# Antibody variants against a Labrys Hpt domain-containing protein

The target is an Hpt domain-containing protein from Labrys: MACCTRRPAAIGCSRFFPIKEASITEDPIARLRLRFVDRARDQLDALRTLAKDLATSTREDHADLVRIAHSLSGASGTFGFPEVSRCAFELETALTTPDGADPAAIRRHLAVLITELEAALG

The starting antibody Fv, numbered sequentially along each chain: VH: QVQLVQSGAEVKKPGASVKVSCKASGYTFTGYEIHWVRQAPGQGLEWMGYIDPRFKVIKYNEKFKGKATMTSDTSASTAYMELSSLRSDDTAVYYCAREESDDGDGLAYWGQGTTVTVSS VL: DIVMTQSPSTLSASVGDRVTITCKASQSILNMLAWYQQKPGKAPKLLISNANKLQSGVPSRFSGSGSGTEFTLTISSLQPDDFATYFCQQYRHRPLTFGQGTKLEIK

Co-folded model of the target and the binder:
Amino acid sequence: MACCTRRPAAIGCSRFFPIKEASITEDPIARLRLRFVDRARDQLDALRTLAKDLATSTREDHADLVRIAHSLSGASGTFGFPEVSRCAFELETALTTPDGADPAAIRRHLAVLITELEAALG
Amino acid sequence: QVQLVQSGAEVKKPGASVKVSCKASGYTFTGYEIHWVRQAPGQGLEWMGYIDPRFKVIKYNEKFKGKATMTSDTSASTAYMELSSLRSDDTAVYYCAREESDDGDGLAYWGQGTTVTVSS
Amino acid sequence: DIVMTQSPSTLSASVGDRVTITCKASQSILNMLAWYQQKPGKAPKLLISNANKLQSGVPSRFSGSGSGTEFTLTISSLQPDDFATYFCQQYRHRPLTFGQGTKLEIK
């Protein structure tokens, strides 16, 4: 639920700020952000496949989910996607809890991350 | 100093599988993606996908889903690509390549290529 | 899929000529284009990335230009070592795609 709720950012809803095409070639941060966006689209496709697998099985090996969540959690905030970073962190935390992963919580956090990625990546 | 060394040429019969290796040296293996590109005889270059060996995140070109399986072994600094259910039109040179930097995706470092020949 | 169309498919030129190879993308790829040189039996060699960024060790007679959908590779004074096939490649959209190649033949 924490990832599902919109939280006020200090500077408003900045997750959509478009990168101006002319500035991409001359701004190293803008180029890295565009690369991040492209890779995040690849990861979104992978997450969608994993979500379908979770719906049809009781698999307990979540290594692929942990890897993707960890990658997004660490990088998304740097590139202007703090809500993606938060949702990814919450999914990673649910997957790696010492008491064992709750399958329903995993499915909820994964669905929220997918929704947030879809909104962020347009 | 960056170097990608691929496994040697393979001759296979239709229906078999082949696993091509790509051993990396001269850089931190987990810091960069490894891409796979094929070139059929007399043809151009065709991107097959990439693996991020740090997180083992993989993107396949849809054309090769089900045909190719990409993996990596971080302890051996080696990427692998397995081709299954081989057919004669899988005959090609298969290259591994590493991206140039984190601000661009030009493929700056290439393995020498692995020729896979599928013949009955 | 982004179609990359090179022209010409084959180009004959003499040593010392100025040579231009054109690459057209079916939709905008910004500046996210690379040029490769490939000689028979060898892996491709990256010449230029980001449309105009010359790679280390590549002679300064090579240059790239363009953005959006139209790009050029120029060799300002052709040398015998430049006989090869040249490919453009876009990396803005998945799947990554290459042009069909331009074979540069020395007259």

All structures and outcomes here are computed predictions, not laboratory measurements.

Candidate 1. The mutations are E to D at position H:99 and L to F at L:30 (H: and L: mark the heavy and light chains; target residues have no prefix). H:E99 forms a salt bridge with R35, and L:L30 rests against E21 and I24. The candidate ranks far lower, leaving the starting design as the baseline. No reliable binding pose emerges, so contacts cannot show whether the shorter acid or the bulkier ring is responsible.

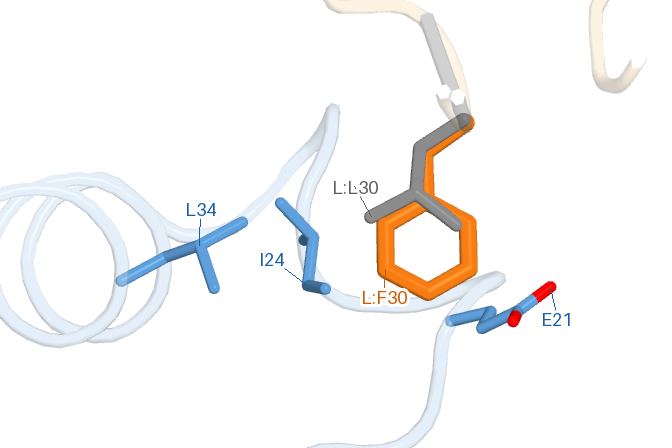
L to F at L:30, overlaid on the baseline pose near E21, I24 and L34, with the old side chain gray, the new one orange and target residues blue. Throughout, dashed lines are the polar contacts of just the one model drawn; the description keeps to bonds found in a majority of the models.

Candidate 2. E becomes W at H:33, and K becomes W at H:56. The glutamate pairs with R35 and R39, while the lysine touches R67. The predicted effect is strongly negative, and neither mutation stays. The antibody has no dependable placement, plausibly because tryptophan cannot balance the two arginines.

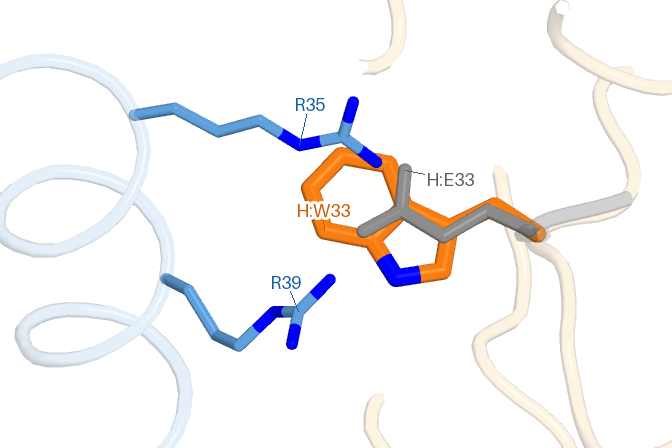
E to W at H:33, beside R35 and R39.

Candidate 3. N to W at L:31 accompanies R to K at L:94. L:N31 touches T25, and L:R94 bridges to D42 near the like-charged R39. This candidate ranks higher and becomes the baseline. L:W31 spreads across I24, T25, R31 and L34, while L:K94 pairs with D38 and D42, still close to R39. These gains may outweigh H:D103 losing R31 and L:R92 losing L34 and D38, though neither mutation can be credited alone.

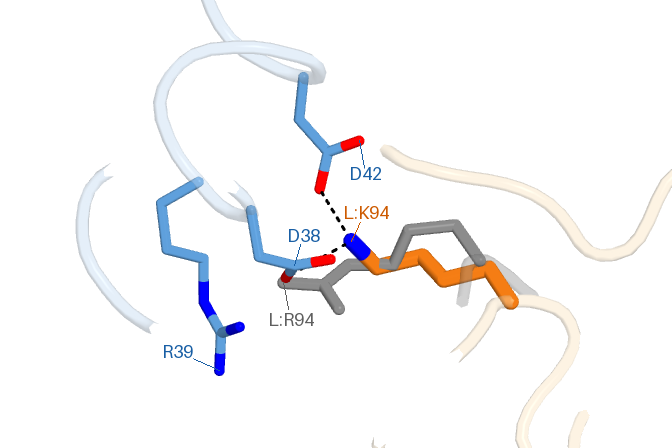
R to K at L:94, with D38, R39 and D42.

Candidate 4. Next come F to L at H:55, where the ring lies against R67 and S71, and K back to R at L:94, where lysine bridges D38 and D42. The pair is expected to help greatly, and both carry forward. H:L55 keeps the ring's partners and adds Q43. L:R94 bridges only to D42, H:D103 regains R31, and H:R54 loses a backbone hydrogen bond to R67. Leucine may fit this helical surface better than a flat ring, although its effect is not isolated.

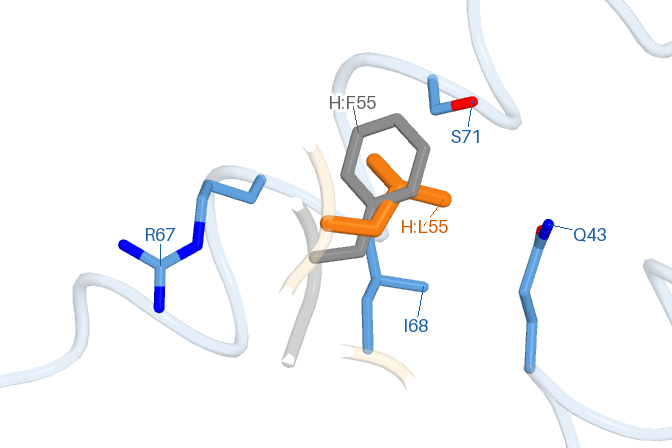
F to L at H:55, among Q43, R67, I68 and S71.

Candidate 5. E to D at H:33 shortens the acid paired with R35 and R39, and R to D at H:54 replaces a residue hydrogen-bonded to S71. The result ranks far lower, so the baseline stands. The pose shifts: H:D54 pairs with R39 and R67, H:D52 with R39, and H:L55 slides from R67 and S71 to D42 and A46. H:D33 loses both arginines and sits near the like-charged D42. The new salt bridges apparently do not make up for the disrupted arrangement.

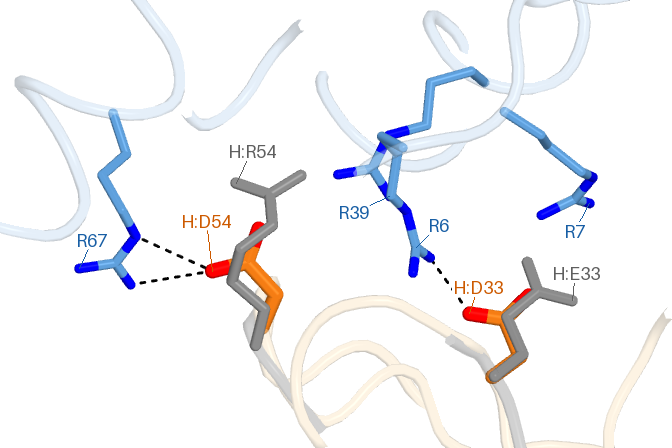
E to D at H:33 and R to D at H:54 near R39 and R67, with the baseline antibody overlaid on the new pose.

Candidate 6. V changes to Y at H:57, and D to K at H:105. The valine nestles against D42, Q43 and I68, and the aspartate bridges R35 and R39. Together they are expected to hurt badly and are dropped. No trustworthy pose results. Tyrosine may crowd the valine's site, and lysine would bring positive charge toward two arginines.

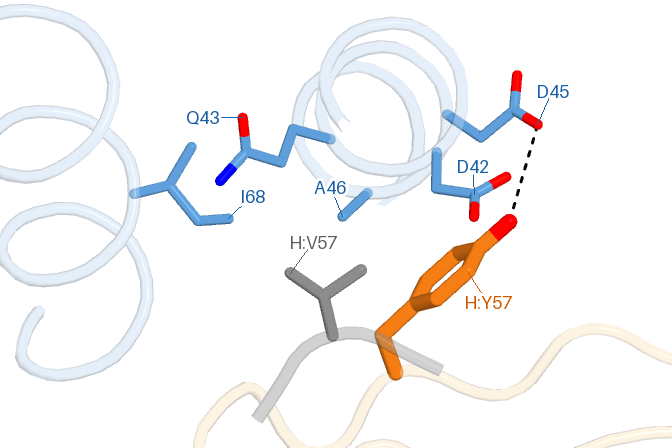
V to Y at H:57, with D42, Q43, D45, A46 and I68.

Candidate 7. L to V at L:30 alters a residue that only grazes E21 and L34, while R to S at L:94 replaces a partner of D42. The candidate ranks well below the baseline and is set aside. Its placement is uncertain, but serine's inability to form the salt bridge is a plausible cause.

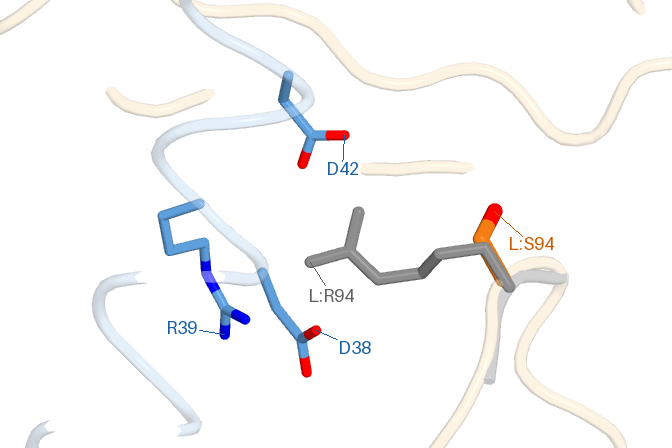
R to S at L:94, overlaid on the baseline pose near D38, R39 and D42.

Candidate 8. Two side chains shrink: V to A at H:57, which contacts D42, Q43 and I68, and L to G at L:30, which brushes E21 and L34. The predicted effect is large and negative, and the baseline holds. The complex has no convincing arrangement. Alanine may leave a gap, and glycine may loosen the light-chain loop.

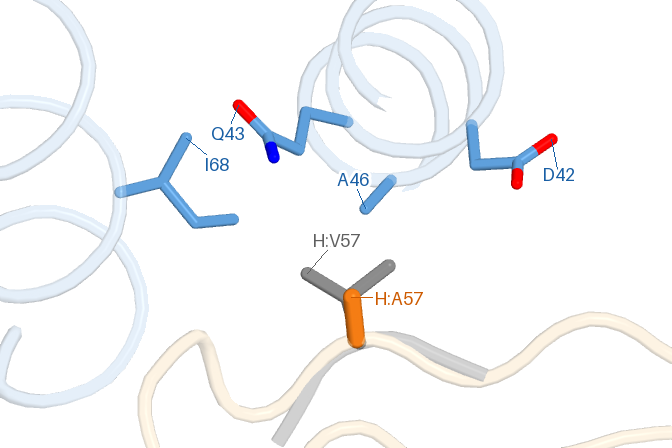
V to A at H:57, overlaid on the baseline pose near D42, Q43, A46 and I68.

Candidate 9. D to Y at H:105 comes with M to K at L:32. The aspartate pairs with R35 and R39; the methionine has no consistent target contact. Ranking far lower, the candidate is not kept. With no reliable pose, one can only infer that removing an acid and adding a base suits this arginine-rich surface poorly.

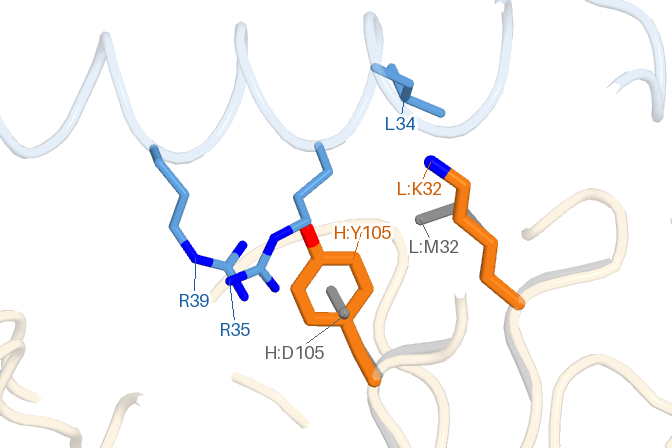
D to Y at H:105 and M to K at L:32, overlaid on the baseline pose near L34, R35 and R39.

Candidate 10. L becomes Q at H:55, which touches Q43, R67 and S71, and D becomes Y at H:103, which bridges to R31. These mutations are expected to hurt considerably, and neither is retained. The new contacts are unclear, but the cost could come from lost nonpolar packing, a lost charge pair, or both.

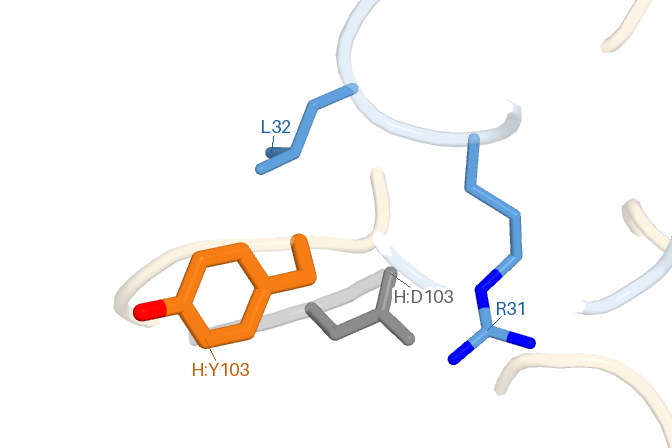
D to Y at H:103, overlaid on the baseline pose near target R31 and L32.

Candidate 11. D to E at H:105 lengthens an acid paired with R35 and R39, and R to F at L:92 replaces a residue in faint contact with L34 and D38. The predicted effect is sharply negative, leaving the baseline unchanged. No dependable pose is available to explain it. Acid length may matter, as may positive charge near D38.

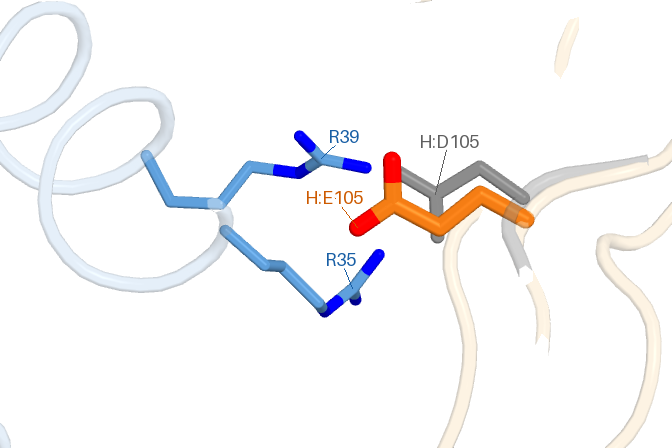
D to E at H:105, overlaid on the baseline pose near R35 and R39.

Candidate 12. E to D at H:99 recurs, now with W back to N at L:31. The glutamate bridges to R35, and the tryptophan covers I24, T25, R31 and L34. The candidate ranks higher and takes over as the baseline. H:D99 pairs with both R35 and R39, and H:E100 engages R35, while H:D103 and H:D105 lose their salt bridges. L:N31 touches only T25. The loop's acids may now meet the arginines more favorably. Candidate 1's result therefore probably reflects L:F30 or the different background, rather than H:D99 alone.

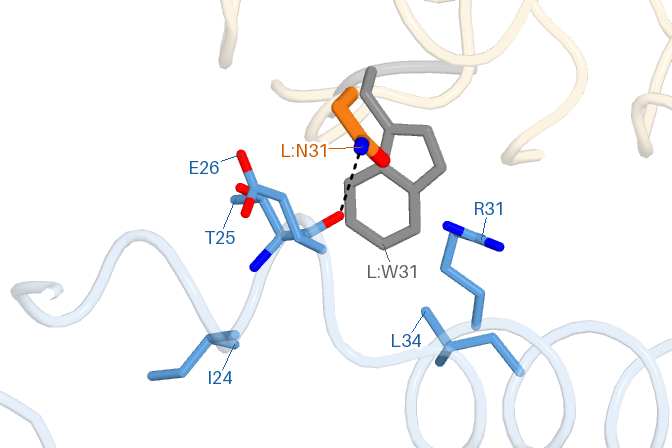
W to N at L:31, with I24, T25, E26, R31 and L34.

Candidate 13. The mutations are D to N at H:99, which bridges R35 and R39, and D to G at H:105, which now just skims R31. This pair ranks much lower and is discarded. No credible pose forms. Asparagine has roughly aspartate's shape without its charge, suggesting that the charge matters, though glycine could also unsettle the loop.

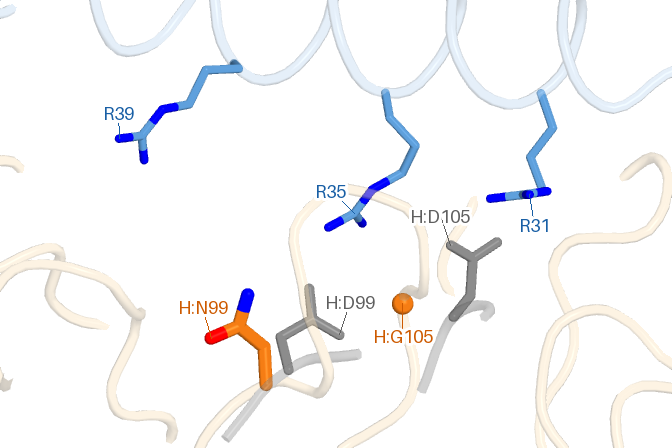
D to N at H:99 and D to G at H:105, with R31, R35 and R39.

Candidate 14. E to D at H:33 joins N to D at L:50. H:E33 pairs with R35 and R39, and L:N50 lies against R31. The combination is expected to hurt substantially, so the baseline stays. L:D50 gains a salt bridge to R31 and H:D52 one to R39, but H:D33 reaches only R39 and H:D99 loses both arginines. As in candidate 5, the shorter acid at H:33 may be unable to support the central charge network.

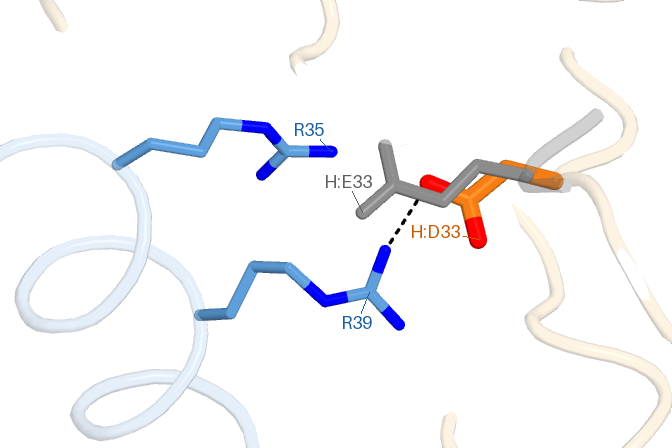
E to D at H:33, beside R35 and R39.

The best design overall is candidate 12: VH: QVQLVQSGAEVKKPGASVKVSCKASGYTFTGYEIHWVRQAPGQGLEWMGYIDPRLKVIKYNEKFKGKATMTSDTSASTAYMELSSLRSDDTAVYYCARDESDDGDGLAYWGQGTTVTVSS VL: DIVMTQSPSTLSASVGDRVTITCKASQSILNMLAWYQQKPGKAPKLLISNANKLQSGVPSRFSGSGSGTEFTLTISSLQPDDFATYFCQQYRHRPLTFGQGTKLEIK

It ranks far higher than the start and has a confidently predicted interface, yet differs only by F to L at H:55 and E to D at H:99.

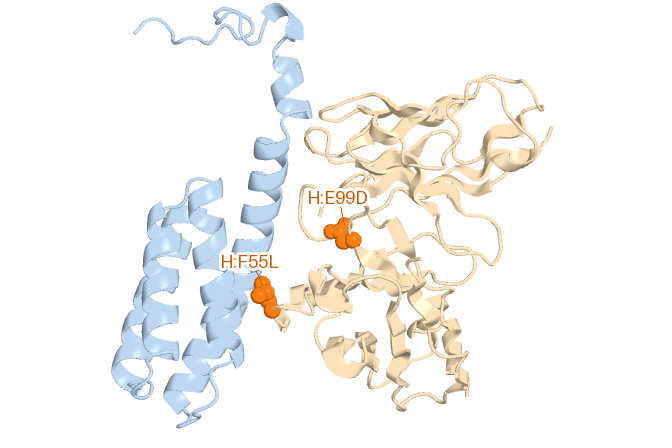
The final complex, with the target pale blue, the antibody pale orange and side chains that differ from the start as orange spheres.

Against this target, the predictions favor acids around R35 and R39: glutamate at H:33 and, in the best design, aspartate at H:99 supported by H:E100. They favor medium-sized nonpolar side chains on the patch around Q43, R67, I68 and S71, with leucine at H:55 and valine at H:57. Opposite D38 and D42, they favor positive residues at L:92 and L:94, alongside a hydrogen bond from H:Y50 to D42.

Because the mutations come in pairs, the cautions are inferences: avoid shortening H:E33, removing acids from the H:99 to H:105 loop, greatly resizing H:V57, replacing L:L30, or neutralizing L:92 or L:94. Extra salt bridges elsewhere are not expected to help if they disturb the pairing with R35 and R39.